# Side-chain replacements in an antibody Fv against a TetR C-terminal domain

A surface that mixes positive charge with exposed nonpolar groups poses a chemical problem: a binder must cover the greasy parts without stranding charged or polar groups away from water. The site studied here is such a surface, formed by helices and adjoining loops. The target is a transcriptional regulator TetR C-terminal Firmicutes type domain-containing protein from *Dubosiella newyorkensis*, possibly represented by a single domain.

Target sequence: MESMMTYESNQKMIAKMTELYGLDTENCKDILMRSCLFLLGIGTMICENHFSYTDEQISQMMKQTVADLVQGAKRRSI

Starting Fv: VH: QVQLVQSGAEVKKPGSSVKVSCKASGGSSSSDDYKISWVRQAPGQGLEWMGGIIIKSGKANYAQKFQGRVTITADESTSTAYMELSSLRSEDTAVYYCAREEYIMILGVWGQGTTVTVSS VL: DIQMTQSPSSVSTSVGDRVTITCRASQDIFKMLAWYQQKPGKAPKLLIYDTDILQSGVPSRFSGSGSGTDFTLTISTLQPEDFATYYCQQTLVLPPTFGGGTKVDIK

Predicted structure:
């Protein structure tokens, strides 16, 4: 149940990303994976007291990271 | 090096349809997939994206404003994209451009434009 | 849809002048903005993409800057061939949308 719902949530997000950015499914899967790993890294560093960021700072970092990944994918794609 | 050549000017009556062609030639990577966008420009006005197509897959997408009136197709064997606009109105009078996306949404090479005049 | 607002709508200027054109997006588009030049009776020509990267063959007197919602095209020393209309375009989301244009005319 939980893994199936997680899969459906990922499928909906990927479909939305393809419609929004004009990228193919494989690029959007890659962006989603890399974005999740980046967020996990931020959380780990905060938990180990290496970083002290506000929620707004984290949100901006995520937005910028996703934008950079989208821009890169567009440069590598049609 | 890549060139886009469009079909000639058209004069149409309201309610009719027009089909504009856009033939790509040149370039050493003509076997690669690429995307053609269609952009129009009414007299004295700015640029308006209508839709685009990925040539090899034939997959097209459209601006919501034109959904239902525009059909974009491609013939991979001739490297030609087509844009057909139906139910023409006087406000559809414009120059219609095709453009090749160098990168997604970045229009690096443009056709010469096709003037479509809709008058009664 | 993301609206793109250009200013000024026109500018009268002389050869040799510095010309600055601005473009504002209705929401954050990061650096995903292109600039086009269009001369009368001609198709637009790509000048700059991703805010500040010059297309091949574009003279270095053209430059772009900005991020987020506010962007600028600058022509450092206007040449006779630079009298044209300039359009910005956001490249972040479909549909790609254009500014209303800025006409650069001879004074």
């Amino acid at each position: 149940m939980e893994s199936m719902m997680t899969y459906e949530s990922n499928q909906k997000m990927i479909a939305k990303m393809t419609e929004l950015y004009g990228l193919d499914t494989e690029n959007c899967k890659d962006i989603l994976m890399r974005s999740c790993l980046f967020l996990l890294g931020i959380g780990t560093m905060i938990c180990e007291n290496h970083f002290s960021y506000t929620d707004e700072q984290i949100s901006q970092m995520m937005k910028q990271t996703v934008a950079d990944l989208v821009q890169g994918a567009k440069r590598r794609s049609i | 090096q890549v060139q886009l050549v469009q079909s000639g000017a058209e004069v149409k009556k309201p309610g009719s349809s027009v089909k504009v062609s856009c033939k790509a030639s040149g370039g050493s990577s003509s076997s690669d997939d690429y995307k053609i966008s269609w952009v129009r420009q009414a007299p004295g006005q700015g640029l308006e994206w209508m839709g685009g197509i990925i040539i090899k897959s034939g997959k097209a997408n459209y601006a919501q404003k034109f959904q239902g009136r525009v059909t974009i197709t491609a013939d991979e064997s001739t490297s030609t994209a087509y844009m057909e606009l139906s139910s023409l109105r006087s406000e559809d009078t414009a120059v219609y451009y095709c453009a090749r996306e160098e990168y997604i949404m970045i229009l690096g090479v443009w056709g010469q434009g096709t003037t479509v005049t809709v008058s009664s | 849809d993301i609206q793109m607002t250009q200013s000024p709508s026109s500018v009268s200027t002389s050869v040799g002048d510095r010309v600055t054109i601005t473009c504002r997006a209705s929401q954050d588009i990061f650096k995903m903005l292109a600039w086009y030049q269009q001369k009368p009776g001609k198709a637009p020509k790509l000048l700059i993409y991703d805010t500040d990267i010059l297309q091949s063959g574009v003279p270095s007197r053209f430059s772009g800057s900005g991020s987020g919602t506010d962007f600028t095209l600058t022509i450092s020393t206007l040449q006779p061939e630079d009298f044209a209309t300039y359009y910005c375009q956001q490249t972040l989301v479909l549909p790609p949308t254009f500014g209303g244009g800025t006409k650069v005319d001879i004074k």

All structures and effects on binding are computed, not measured. Numbering is sequential along each chain. Binder residues are labelled heavy or light, and all others belong to the target. Each mutant is built on and compared with the working design, the best so far.

## 1. Heavy Ile104Leu

Heavy Ile104, in CDR-H3, rests against target Lys74, Ser77 and Ile78. With leucine, predicted affinity falls and the replacement is dropped. The complex cannot be modelled reliably, so the new contacts are unknown. Since the residues are isomers, side-chain shape probably matters here.

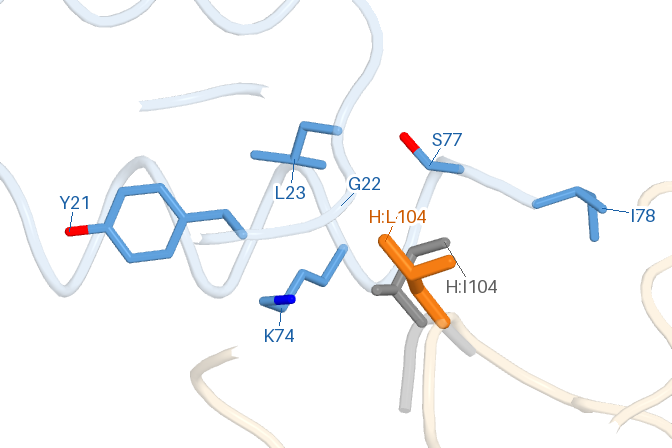
Heavy Ile104Leu near target Lys74, Ser77 and Ile78, with the old side chain gray, the new one orange and target residues blue. Dashes in these pictures mark polar contacts in a single prediction; the discussion ignores those that don't recur across predictions.

## 2. Light Asp50Ile/Ile53Thr

In CDR-L2, light Asp50 hydrogen-bonds to target Gln71 and forms a salt bridge with Arg75, which light Ile53 only grazes. The pair is predicted to be strongly deleterious and is discarded. No dependable binding geometry emerges. Isoleucine cannot supply either polar interaction, a plausible cause, although the two replacements are not separated.

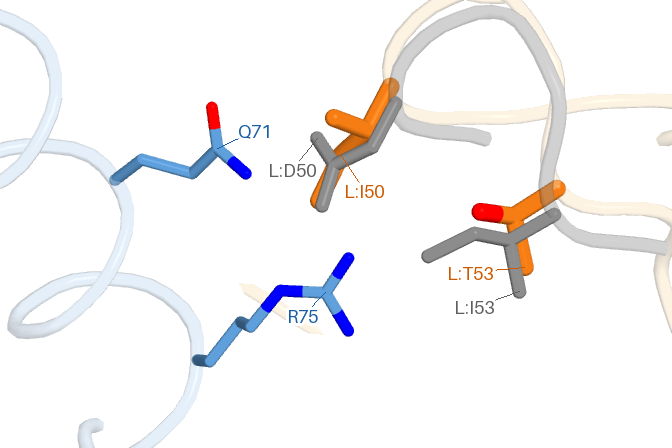
Light Asp50Ile/Ile53Thr with target Gln71 and Arg75.

## 3. Heavy Tyr34Asp

Heavy Tyr34, in CDR-H1, makes marginal contact with target Ile78. Aspartate is predicted to be neutral and is not adopted. It has no persistent target contact, and neighbouring heavy Asp33 loses its contact with Ile78. This edge of the interface appears to contribute little.

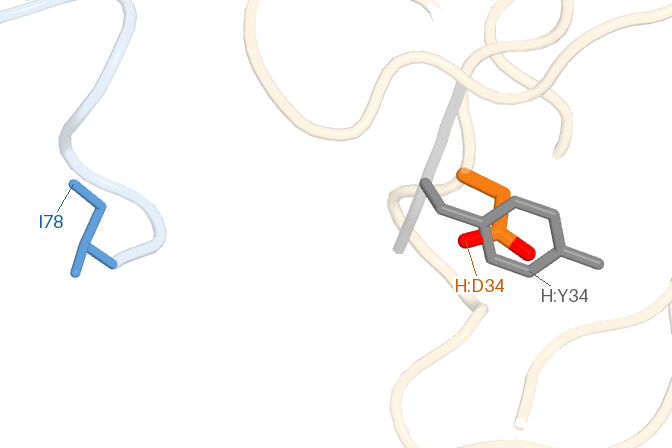
Heavy Tyr34Asp with target Ile78.

## 4. Heavy Tyr103Arg

Heavy Tyr103, in CDR-H3, lies against target Arg75. The arginine mutant is less likely to bind, by the model, so tyrosine stays. The new side chain still touches Arg75, but pairing two positive charges is probably unfavourable.

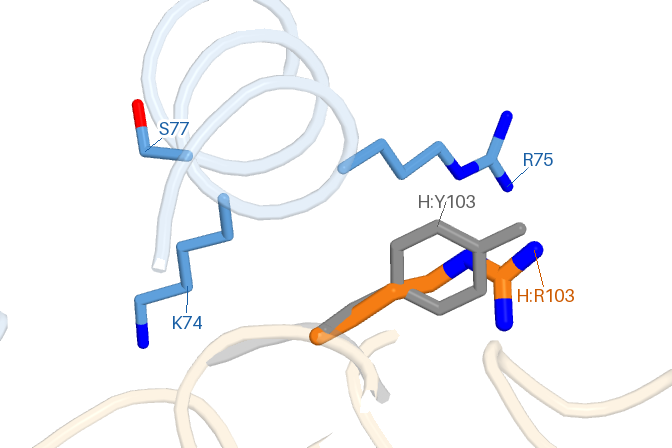
Heavy Tyr103Arg with target Lys74, Arg75 and Ser77.

## 5. Light Tyr49Phe

The framework residue light Tyr49 also contacts target Arg75. Predicted affinity rises with phenylalanine, and this mutant becomes the working design. The ring stays against Arg75, while heavy Asp33 loses contact with Ile78. The hydroxyl seems dispensable, but the contacts do not explain the gain.

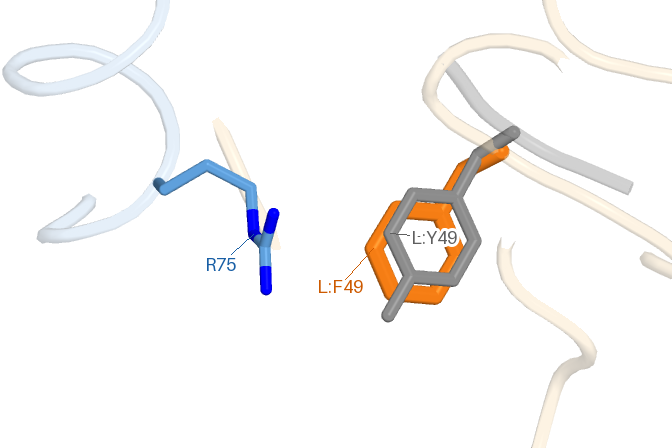
Light Tyr49Phe with target Arg75.

## 6. Light Phe49Gln

Glutamine replaces the light Phe49 ring that lies against target Arg75. Predicted affinity decreases sharply, and phenylalanine is retained. Glutamine scarcely reaches Arg75; light Met32 shifts from Ala67 to Lys74, and heavy Ile104 gains contact with Ile78. A flat aromatic face probably supports the arginine better than a flexible amide does.

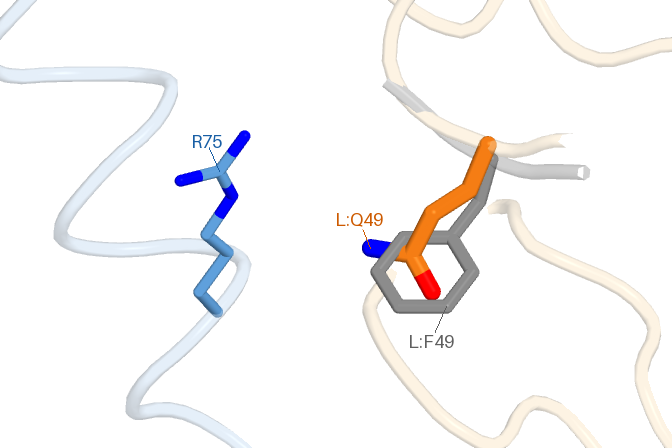
Light Phe49Gln with target Arg75.

## 7. Light Asp50Glu

This replacement lengthens light Asp50, the partner of target Gln71 and Arg75, by one methylene. It is expected to reduce affinity and is set aside. Both the hydrogen bond and the salt bridge survive, while light Met32 again trades Ala67 for Lys74. Charge alone thus seems insufficient, and the longer side chain may fit less comfortably.

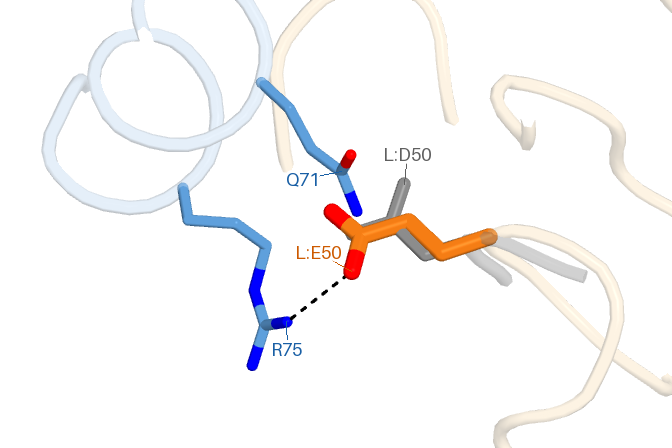
Light Asp50Glu with target Gln71 and Arg75.

## 8. Heavy Tyr103His

Histidine puts a smaller ring where heavy Tyr103 meets target Arg75. The replacement is predicted to be beneficial and joins the working design. Histidine preserves the packing and adds a hydrogen bond to the Arg75 backbone, although light Phe49 no longer contacts that residue. The added bond, made without arginine's fixed positive charge, may account for the gain.

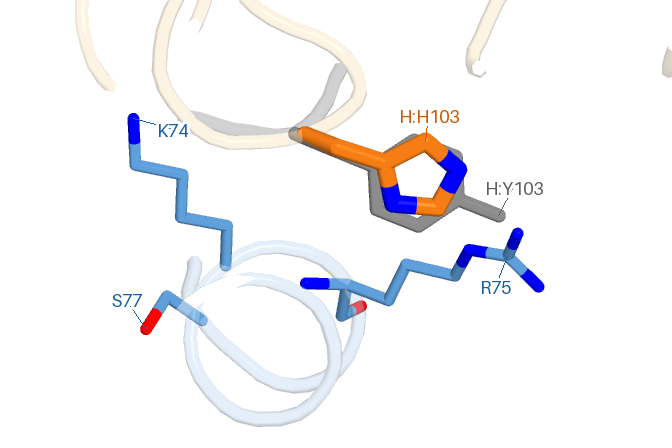
Heavy Tyr103His with target Lys74, Arg75 and Ser77.

## 9. Light Phe30Leu/Met32His

In CDR-L1, light Phe30 covers target Lys63, Gln64 and Ala67, and light Met32 touches Ala67 and Gln71. Predicted affinity falls steeply, so neither replacement is kept. The modelled complex is too uncertain to assign contacts. Losing the broad ring, exchanging flexible methionine for a polar ring, or both could spoil the fit along this helix.

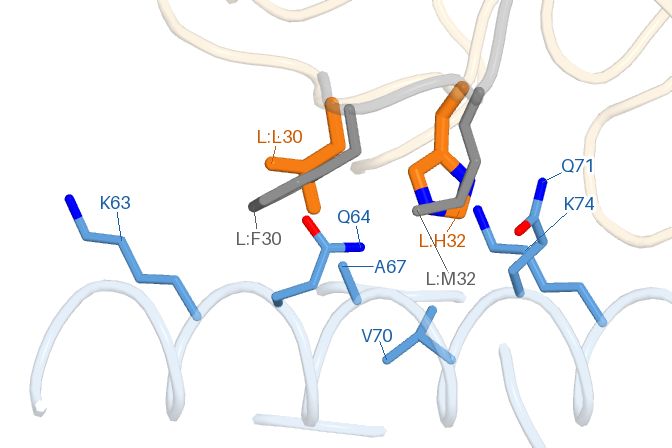
Light Phe30Leu/Met32His with target Lys63, Gln64, Ala67 and Gln71.

## 10. Light Asp50Ser

Serine removes the charge of light Asp50, which engages target Gln71 and Arg75. By the model, this mutant is much less likely to bind, and aspartate remains. Serine still hydrogen-bonds to Gln71 but loses the salt bridge and the packing on both residues. This points to Arg75 as a key partner.

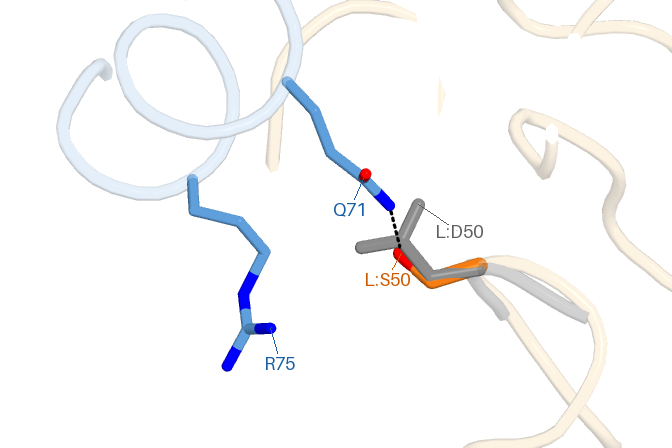
Light Asp50Ser with target Gln71 and Arg75.

## 11. Heavy Ile104Pro/light Leu94Val

Heavy Ile104 touches target Lys74 and Ser77 and shares a backbone hydrogen bond with Lys74. Light Leu94, in CDR-L3, touches Gly22 and bonds backbone to backbone with Leu20. Predicted affinity decreases, and the pair is rejected.

Proline keeps the packing but, lacking an amide hydrogen, loses the backbone bond. Valine keeps the Leu20 bond but leaves Gly22. Heavy His103 gains bonds to the Lys74 and Ser77 backbones, while light Asp50 loses its bond to Gln71. Either replacement could be responsible.

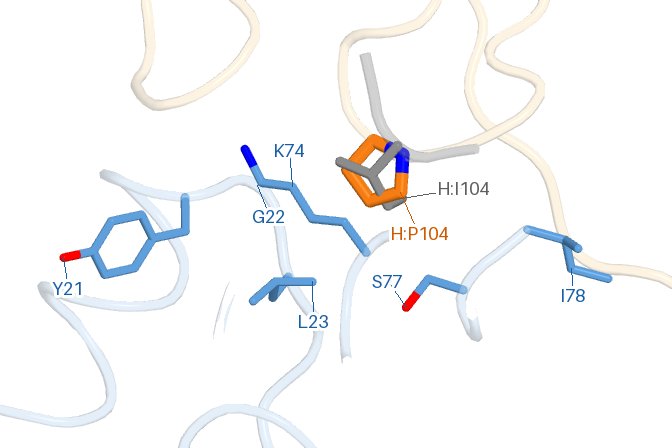
Heavy Ile104Pro with target Lys74, Ser77 and Ile78.

## 12. Heavy Ile104Gln/light Thr91Asp

Heavy Ile104 lies against target Lys74 and Ser77, and both it and light Thr91, in CDR-L3, make backbone hydrogen bonds with Lys74. The combination is predicted to be deleterious and is not carried forward.

Glutamine bonds to the Gly22 backbone and touches Lys74 and Ile78, giving up Ser77 and the Lys74 bond. Aspartate keeps its Lys74 bond and adds a salt bridge to Arg75, but heavy His103 loses its bond to that residue. The new polar contacts apparently fail to repay those displaced.

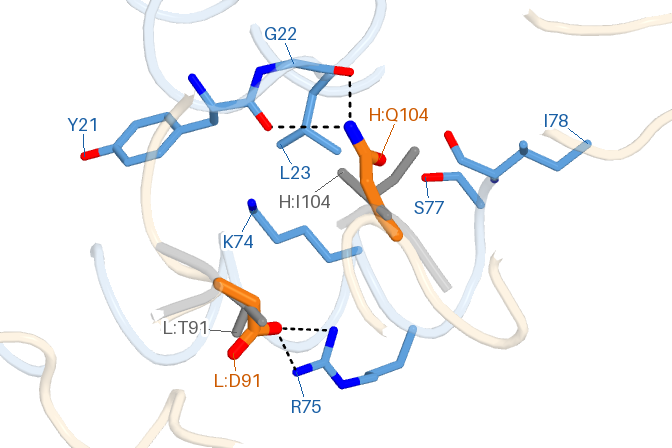
Heavy Ile104Gln/light Thr91Asp with target Gly22, Lys74, Arg75 and Ile78.

## 13. Light Thr91Asp

Light Thr91, with its backbone hydrogen bond to target Lys74, is now replaced alone. Predicted affinity is essentially unchanged, and threonine stays. The extra salt bridge to Arg75 forms again, perhaps offset by the loss of bonds from heavy His103 to Arg75 and heavy Ile104 to Lys74. The comparison implicates heavy Gln104 in the previous decline.

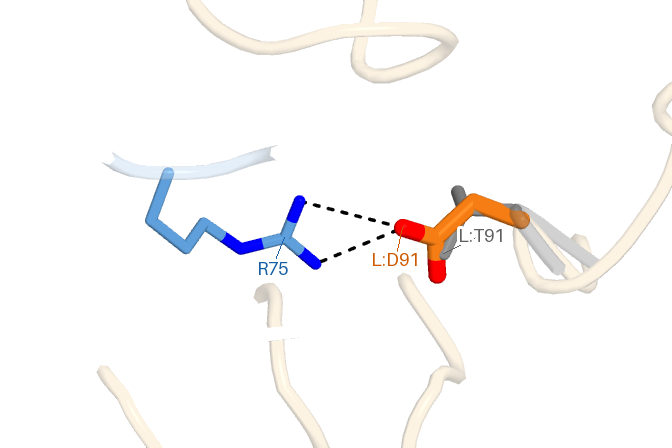
Light Thr91Asp with target Arg75.

## 14. Light Phe30Tyr/Leu92Phe

Light Phe30 spans target Lys63, Gln64 and Ala67. Light Leu92, in CDR-L3, touches Tyr21 and makes a backbone hydrogen bond with Lys74. The pair is expected to enhance affinity and enters the working design. Both residues keep the same partners, so the contacts give no clear explanation. Phenylalanine may cover Tyr21 more fully, or tyrosine may suit the polar helix surface, but neither is tested alone.

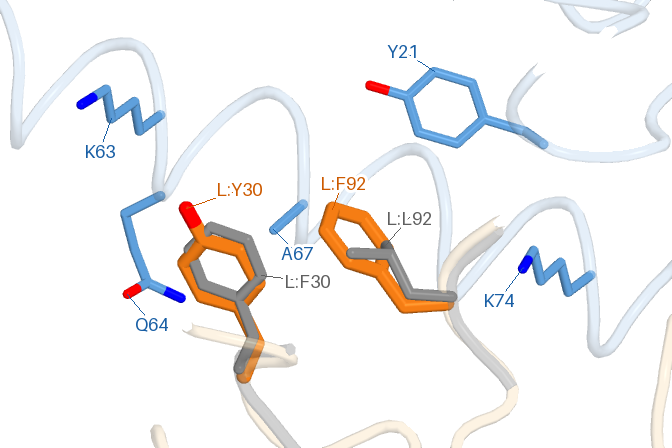
Light Phe30Tyr/Leu92Phe with target Tyr21, Lys63, Gln64, Ala67 and Lys74.

## 15. Heavy Asp33Ala/light Asp50Met

Heavy Asp33, in CDR-H1, only brushes target Ile78, whereas light Asp50 bonds to Gln71 and Arg75. Predicted affinity falls markedly, and the working design stands. Alanine makes no lasting contact. Methionine lies against Lys74 and Arg75 without either polar interaction, and heavy Ile104 loses its Lys74 bond and Ser77 contact. Given the serine result, removing light Asp50 is the likelier cause.

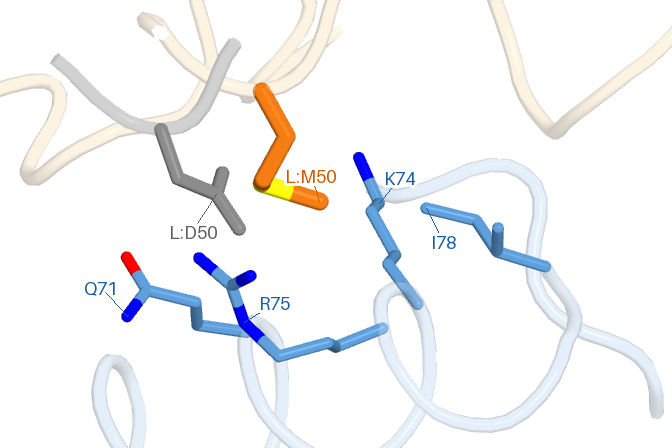
Light Asp50Met with target Gln71, Lys74, Arg75 and Ile78.

## What the predictions favor

The best design combines heavy Tyr103His with light Phe30Tyr/Tyr49Phe/Leu92Phe. Its interface is modelled with confidence, and it is much more likely to bind than the starting Fv, by the model.

Best design: VH: QVQLVQSGAEVKKPGSSVKVSCKASGGSSSSDDYKISWVRQAPGQGLEWMGGIIIKSGKANYAQKFQGRVTITADESTSTAYMELSSLRSEDTAVYYCAREEHIMILGVWGQGTTVTVSS VL: DIQMTQSPSSVSTSVGDRVTITCRASQDIYKMLAWYQQKPGKAPKLLIFDTDILQSGVPSRFSGSGSGTDFTLTISTLQPEDFATYYCQQTFVLPPTFGGGTKVDIK

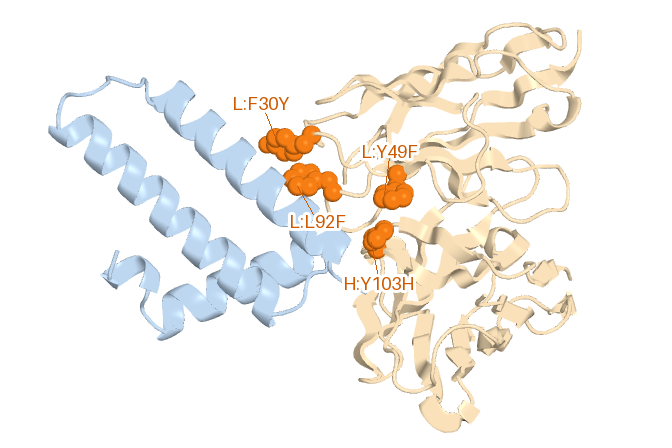
The complete complex, with the target pale blue, the binder pale orange and side chains that differ from the start as orange spheres.

Around target Arg75, the predictions favor a short acid at light 50, which also bonds to Gln71, and histidine at heavy 103. Phenylalanine is preferred at light 49, although its direct contact does not persist. Target Lys74 is held by backbone hydrogen bonds involving heavy 104 and light 91 and 92, with isoleucine preferred at heavy 104.

Nonpolar and aromatic side chains cover the rest. Light Tyr30 and Met32 lie along the helix around target Ala67, heavy Met105 and light Phe92 and Val93 meet Tyr21, and light Leu94 bonds to the Leu20 backbone.

The predictions argue against removing or lengthening the light 50 acid, placing arginine at heavy 103 or glutamine at light 49, and reshaping heavy Ile104. A second acid beside Arg75 brings no predicted advantage.